# Reading side-chain swaps in a minibinder for an AraC family regulator

The target was an AraC family transcriptional regulator from Streptomycetaceae.

Target sequence: MTDTRTALGPLERAGDIWVVGDSGRSDGSWLEFRAEGLYRRASDGDGELIPWSRIMLGIGVYIGRGHPRTGQYTLAGMLGNLPGPFRGRGGGHLDMTLRHPYEDRKLTFDRHARPYPLLDTFLLEELLSQIVAADETPRLGDPDGLTRAVGRLTQLSPRMTRRRLSAAVEEAWRG

Starting minibinder: SRKRAELRGFFKYFRKFQKAARKDLRDVLKMGDRKKRRKYKRDLLKFVRKKTRRFYRELRRILRM

Predicted starting complex, target first:
């Protein structure tokens, strides 16, 4: 688990399943990207499965304290500094709109397994947003497909405009 | 400025929501089951009205910044 090398921000592969958060801490909470949907693992062991087909809009990725509509994840704002270690510090959440029934949903995770650059967080949000907008959310439950997409995204090194960022992300998961 | 950045993010998200809602409305209207179609359409439109009211409230907050 802790030896996997494939990750994009708070998203990392643990065995044959991708998770957001730190699934190595049994007393924590994290999110699992399962074949059937997004599974929320609560700290008390309870779980909830949200079928991929219910996700209408999103998925926003928030680390610590941030207002989703403030533009705090702008590319210009992120290019300055890498964030510090996230292990053991406040968590984050995924923000989405679900359908049938329609509702807004926030799914929290309370830990970070490893430090990561803030750019990874924006790349992850763009990746998830594009896949949801394309109505192809079952791809998120395909661990090998997601590994290929993440692998392509982690090879991007130059600073990018938002348009170039969007195009590179689309190539990564469609190709 | 912070206010301009807030407005930009707000309208970007609002536009994405409108696009997703229009897509869902198209999908619902194509459903063959008349009872399901009516129920889902009503649920969607109720949610859109609720969300739009929240958007106007948020916009007013930003404009007062």
């Amino acid at each position: 688990m802790t030896d996997t090398r494939t990750a994009l921000g708070p998203l990392e592969r643990a065995g044959d399943i991708w998770v957001v958060g730190d699934s190595g801490r049994s007393d924590g909470s994290w999110l699992e990207f399962r074949a059937e949907g997004l599974y929320r693992r609560a700290s008390d062991g309870d779980g909830e499965l949200i079928p991929w087909s219910r996700i209408m809009l999103g998925i926003g990725v928030y680390i610590g304290r941030g207002h989703p509509r403030t533009g705090q994840y702008t590319l210009a704002g992120m290019l300055g500094n890498l964030p510090g270690p996230f292990r053991g510090r406040g968590g984050g959440h995924l923000d989405m709109t679900l359908r049938h029934p329609y509702e807004d949903r926030k799914l929290t995770f309370d830990r970070h397994a490893r430090p990561y650059p803030l750019l990874d967080t924006f790349l992850l949000e763009e990746l998830l947003s594009q896949i949801v907008a394309a109505d192809e959310t079952p791809r998120l439950g395909d661990p090998d497909g997601l590994t290929r997409a993440v692998g392509r995204l982690t090879q991007l090194s130059p600073r990018m405009t938002r348009r170039r960022l969007s195009a590179a992300v689309e190539e990564a998961w469609r190709g | 400025s912070r206010k301009r950045a807030e407005l930009r993010g707000f309208f970007k998200y609002f536009r994405k929501f409108q696009k997703a809602a229009r897509k869902d409305l198209r999908d619902v209207l194509k459903m063959g089951d008349r009872k399901k179609r009516r129920k889902y359409k009503r649920d969607l439109l109720k949610f859109v009205r609720k969300k739009t009211r929240r958007f106007y409230r948020e916009l007013r907050r930003i404009l007062r910044m």

Nothing here was measured in a laboratory: all structures and binding effects were predicted by computer.

## Variant 1

The binder swaps p.Asp24Gly and p.Leu44Ala came together. Asp24, in helix 1, had touched target Met56, salt-bridged Arg99 and hydrogen-bonded Tyr102; Leu44, in helix 2, had rested against that same tyrosine. Predicted affinity fell sharply. No reliable binding arrangement emerged, suggesting that the truncations had dismantled an anchor.

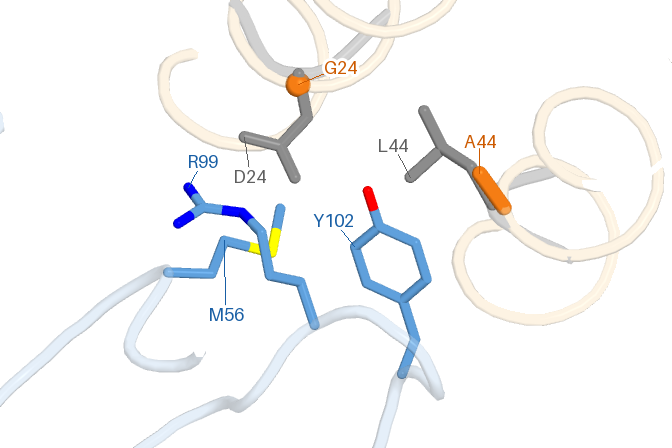
The swaps p.Asp24Gly and p.Leu44Ala on the earlier pose, with old side chains gray, new ones orange, and target Met56, Arg99 and Tyr102 blue. These views use one predicted model apiece and draw its polar contacts as dashes; a bond that most other predictions lack is treated as absent in the text.

## Variant 2

Before p.Ala20Leu and p.Arg54Asn, binder Ala20 had touched target Met56, and Arg54 had salt-bridged target Asp104. The variant came out far behind in the prediction. Leu20 reached target Met56 and Leu57, but the binder shifted, losing its salt bridges from positions 54 and 23. Leucine may have been too bulky here.

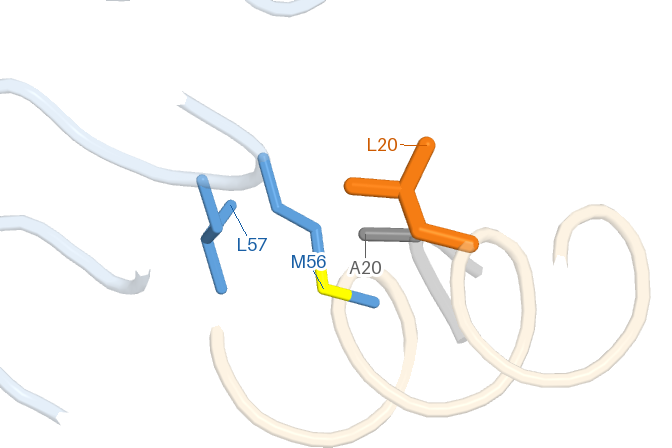
The swap p.Ala20Leu beside target Met56 and Leu57.

## Variant 3

In helix 1, p.Phe10Leu replaced a residue without lasting target contact. Predicted affinity rose, and this variant became the current lead. Leu10 also stayed unengaged, but the binder moved and its Phe17 reached target Met56, so the benefit was plausibly indirect.

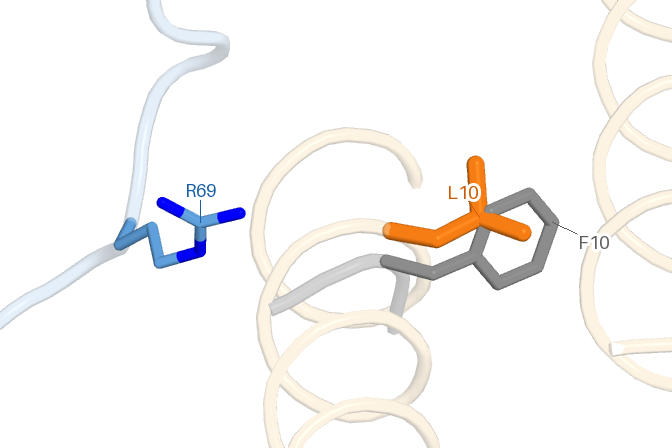
The swap p.Phe10Leu with target Arg69.

## Variant 4

The swap p.Phe17Trp enlarged a ring that had lain against target Met56 and Leu57. It underperformed the current lead in silico. Trp17 kept only Leu57, although binder Arg54 paired with target Asp104. The larger ring probably fitted this hydrophobic patch less well.

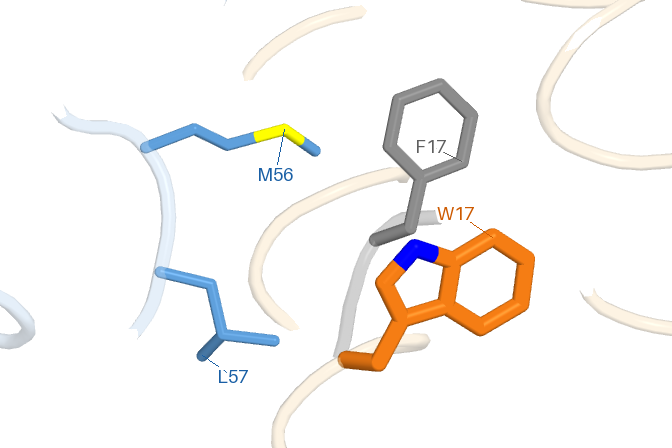
The swap p.Phe17Trp beside target Met56 and Leu57.

## Variant 5

Helix 2 received p.Asp43Tyr and p.Leu44Met, where Asp43 had grazed target Tyr102 and Leu44 had leaned on it. Predicted affinity dropped steeply. The binder docked differently, with Tyr43 against target Leu82 and Met44 disengaged. The new pair apparently could not support the original placement.

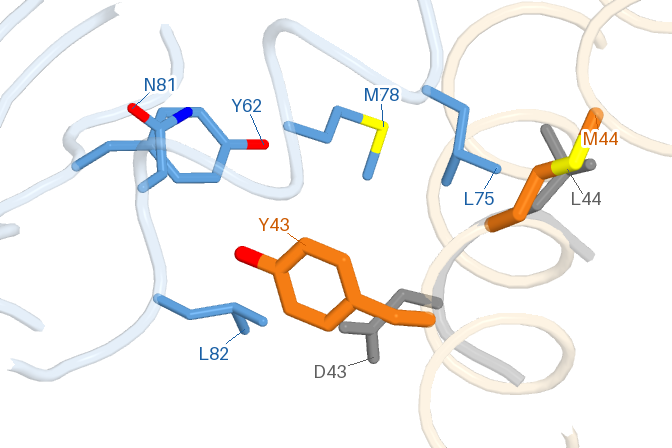
The swaps p.Asp43Tyr and p.Leu44Met, with the old binder overlaid on the new pose, near target Tyr62, Leu75 and Leu82.

## Variant 6

Next came p.Phe17Tyr and p.Ala21Gln. Binder Phe17 had covered target Met56 and Leu57, while Ala21 had only brushed Met56. The pair was predicted to be very harmful. In a shifted pose, Tyr17 lost Met56 and Gln21 gained nothing. Added polar groups may have suited this greasy surface poorly.

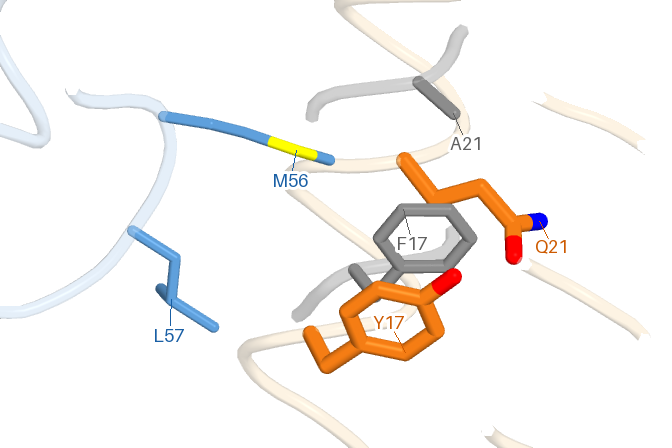
The swaps p.Phe17Tyr and p.Ala21Gln beside target Met56 and Leu57.

## Variant 7

Near the binder's N-terminus, p.Arg2Glu reversed a charge that had no stable target partner. Predicted affinity was essentially unchanged, and the swap was not kept. Glu2 likewise found no partner, which probably explained the tolerance.

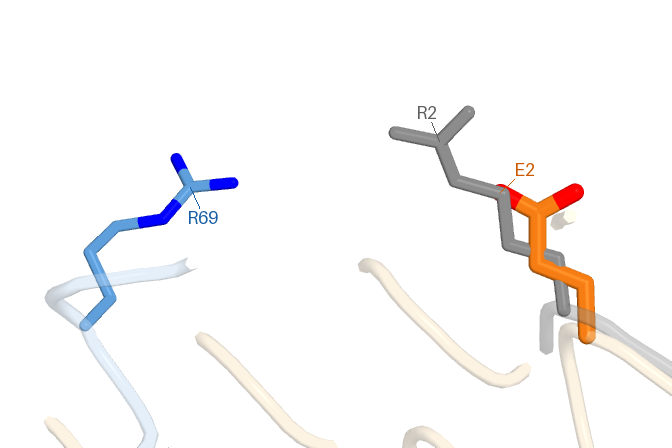
The swap p.Arg2Glu with target Arg69.

## Variant 8

The swap p.Asp43Val replaced the aspartate that skimmed target Tyr102. It underperformed heavily in silico. The binder could no longer be placed with confidence. So slight a contact did not explain this, though lost charge or valine's low helix propensity might have contributed.

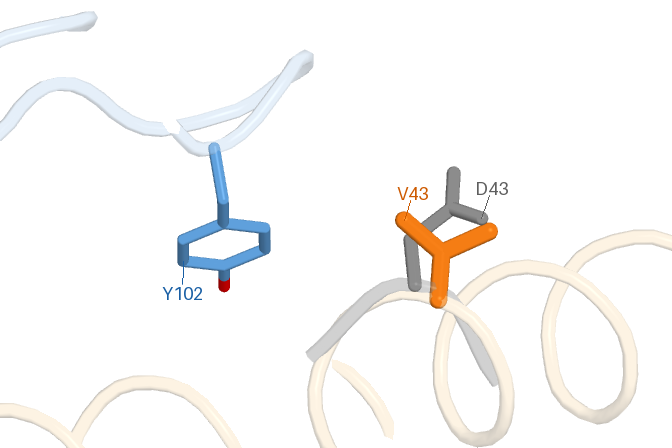
The swap p.Asp43Val on the earlier pose, beside target Tyr102.

## Variant 9

This variant combined p.Ala5Asn and p.Lys51Asn. Binder Ala5 had lacked persistent contact, whereas Lys51 had salt-bridged target Asp104. Predicted affinity fell greatly. Neither asparagine engaged the target, and the binder slid, pulling Phe17 off target Met56 and Leu57. Binder Arg54 picked up Asp104, apparently without making up for the lysine.

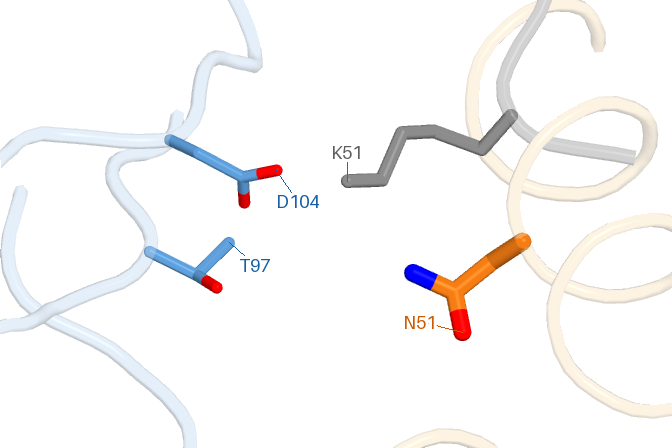
The swap p.Lys51Asn beside target Thr97 and Asp104.

## Variant 10

The swaps p.Lys12Arg and p.Asp27Arg altered helix 1 residues with no sustained target contact. The variant outperformed the current lead in silico and replaced it, carrying Leu10 along.

Arg12 remained free, and Arg27 sat near target Arg99, normally an unfavorable pairing. However, the pose adjusted: binder Ala20 met target Leu57, Lys23 hydrogen-bonded the backbone of target Ala133, and Asp43 hydrogen-bonded target His100. These gains may have outweighed the repulsion, but neither swap could be credited alone.

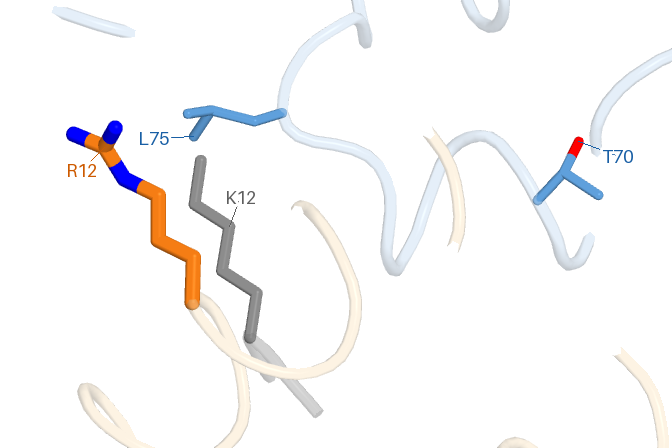
The swap p.Lys12Arg with target Thr70 and Leu75.

## Variant 11

Before p.Asp24Glu and p.Tyr40Arg, binder Asp24 had engaged target Met56, Arg99 and Tyr102, and Tyr40 had lain against target His100. The variant came out behind in the prediction. Glu24 preserved its predecessor's interactions and Arg40 hydrogen-bonded His100, but the binder shifted and Asp43 lost that histidine, possibly a poor trade.

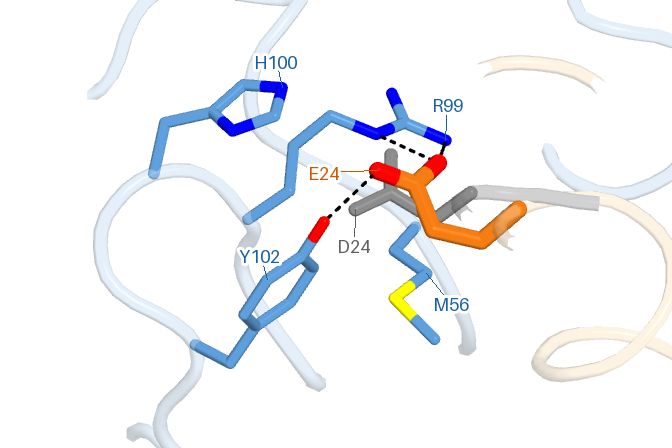
The swap p.Asp24Glu among target Met56, Arg99, His100 and Tyr102.

## Variant 12

In helix 1, p.Tyr13Ile removed a ring that had rested on target Leu57. Predicted affinity fell. Ile13 made no lasting contact, and binder Asp43 left target His100 as the pose moved, although Arg27 paired with target Asp135. Isoleucine probably lacked the necessary reach.

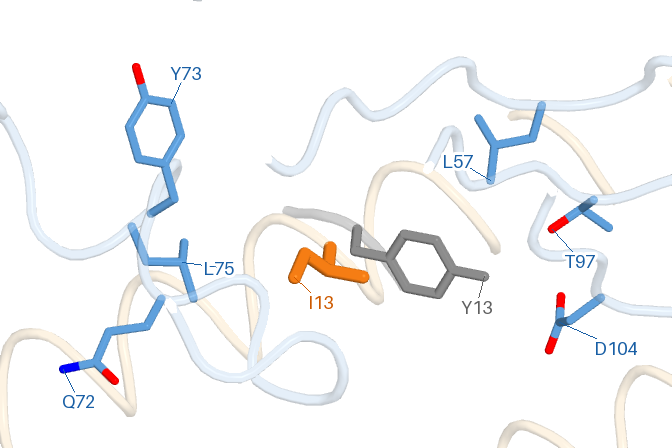
The swap p.Tyr13Ile near target Leu57, Gln72 and Tyr73.

## Variant 13

In helix 2, p.Tyr40Lys replaced the ring lying against target His100. It was predicted to be strongly harmful. Lys40 still touched the histidine, but binder Asp43 lost its hydrogen bond there, while Ala20 and Asp24 slipped off target Leu57 and Met56, respectively. A flexible chain seemingly braced the pose less well than a flat ring.

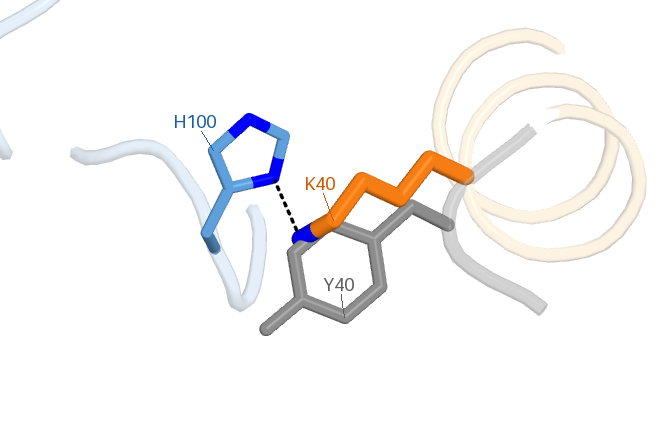
The swap p.Tyr40Lys beside target His100.

## Variant 14

Here p.Tyr13Ala accompanied p.Lys23Glu. Binder Tyr13 had contacted target Leu57, and Lys23 had bonded to target Asp135 and the Ala133 backbone. The variant underperformed in silico. Both new residues were disengaged, and binder Asp43 lost target His100. Alanine was presumably too short, and glutamate could have repelled Asp135.

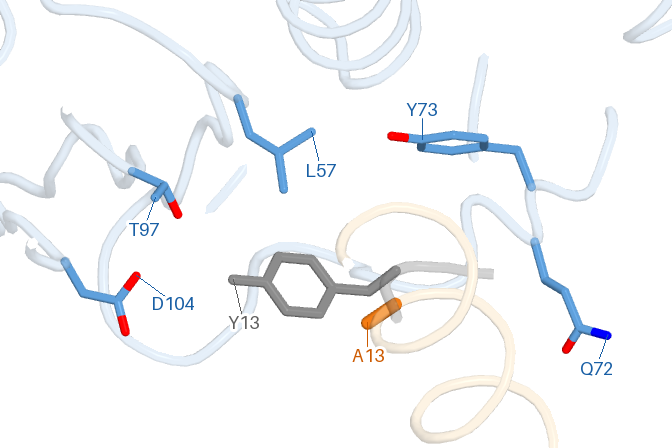
The swap p.Tyr13Ala near target Leu57, Gln72 and Tyr73.

## Variant 15

Before p.Ala5Tyr and p.Asp43Asn, binder Ala5 had brushed target Thr74, while Asp43 had hydrogen-bonded target His100 and touched Tyr102. The variant finished far behind in the prediction. Tyr5 found no partner, and Asn43 merely grazed Tyr102 in a shifted pose. Because asparagine resembles aspartate in size, the missing charge was a plausible cause.

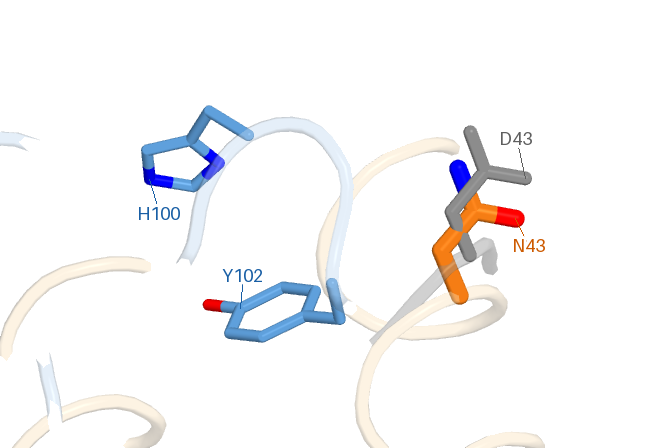
The swap p.Asp43Asn beside target His100 and Tyr102.

## Variant 16

The swap p.Arg54His changed a helix 2 residue that had salt-bridged target Asp104. It was predicted to be harmless, but was not carried forward. His54 lost the bridge, which was perhaps dispensable while binder Lys51 held the same aspartate.

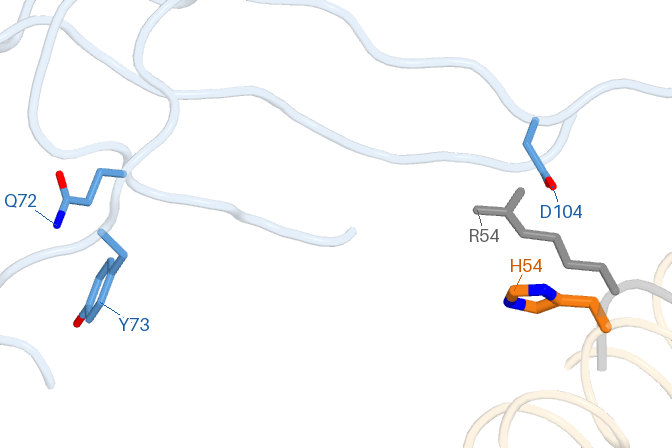
The swap p.Arg54His with target Gln72, Tyr73 and Asp104.

## Variant 17

This variant joined p.Arg12Trp with p.Lys39Thr. Binder Arg12 had lacked a regular partner, and Lys39 had only skimmed target His100. It came out about level in the prediction, so the current lead stayed. Trp12 remained free and Thr39 marginal, suggesting that neither position bore much load.

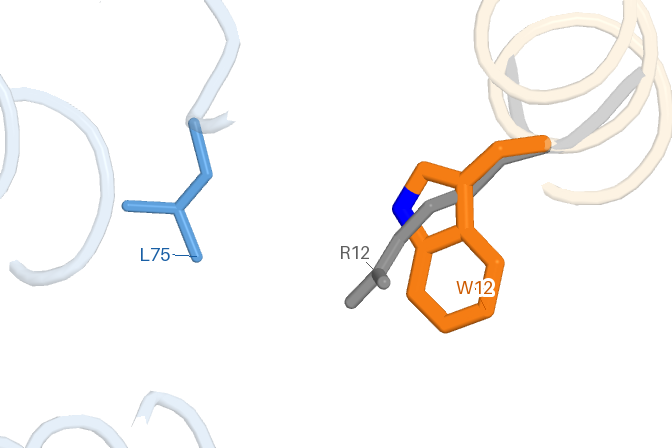
The swap p.Arg12Trp with target Leu75.

## Variant 18

Before p.Lys16Trp and p.Tyr40Leu, binder Lys16 had lightly touched target Leu57, and Tyr40 had leaned on target His100. Predicted affinity fell sharply. Trp16 covered target Leu57 and Gly58, and Leu40 retained His100, but binder Asp43 lost that histidine. The extra hydrophobic contact may not have offset removal of the tyrosine ring.

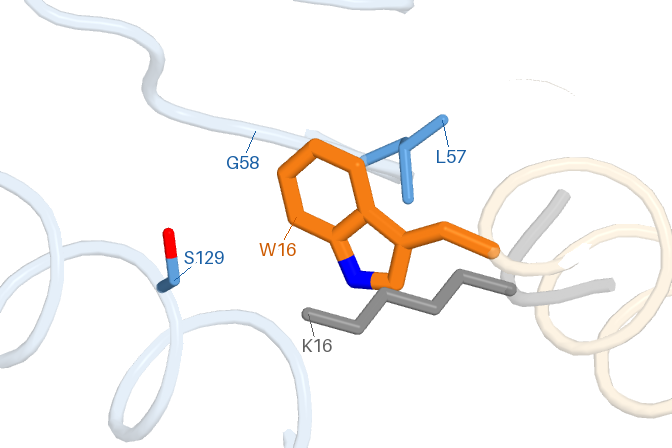
The swap p.Lys16Trp near target Leu57, Gly58 and Ser129.

## What the target wants from a binder

The best design was variant 10, which carried p.Phe10Leu, p.Lys12Arg and p.Asp27Arg. It far outperformed the start in silico, with a confidently modelled interface.

Final sequence: SRKRAELRGLFRYFRKFQKAARKDLRRVLKMGDRKKRRKYKRDLLKFVRKKTRRFYRELRRILRM

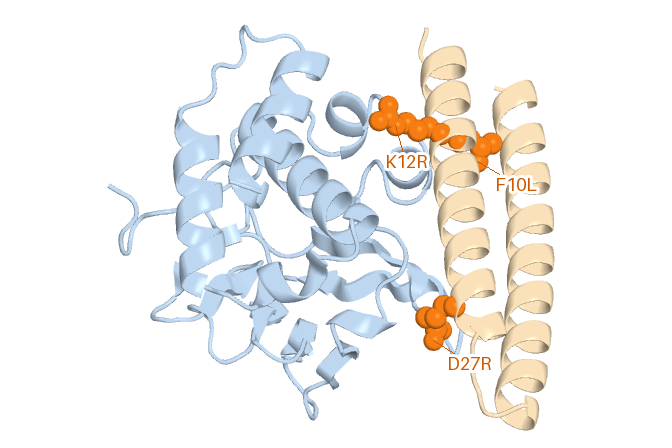
The final complex, with the target pale blue, the binder pale orange and side chains differing from the start as orange spheres.

On binder helix 1, the predictions favored aromatic Tyr13 and Phe17 and a small Ala20 over the target's Met56–Leu57 patch. They also favored an acid at position 24 for target Arg99 and Tyr102, and probably a positive Lys23 for target Asp135.

On helix 2, they favored Tyr40 and Asp43 at target His100, hydrophobic Leu44 at target Tyr102, and Lys51 opposite target Asp104. Binder Phe47 lay against target Thr97, Tyr102 and Glu103 but was never varied. Evidence for positions 20, 23, 24, 44 and 51 came only from paired swaps.

Binder positions 2, 12, 39 and 54 tolerated the changes tried, and the gains came from outside the main contacts, apparently by adjusting the pose. Within those contacts, the predictions argued against enlarging positions 17 or 20, removing the rings at 13 or 40, and neutralizing the charges at 24, 43 or 51.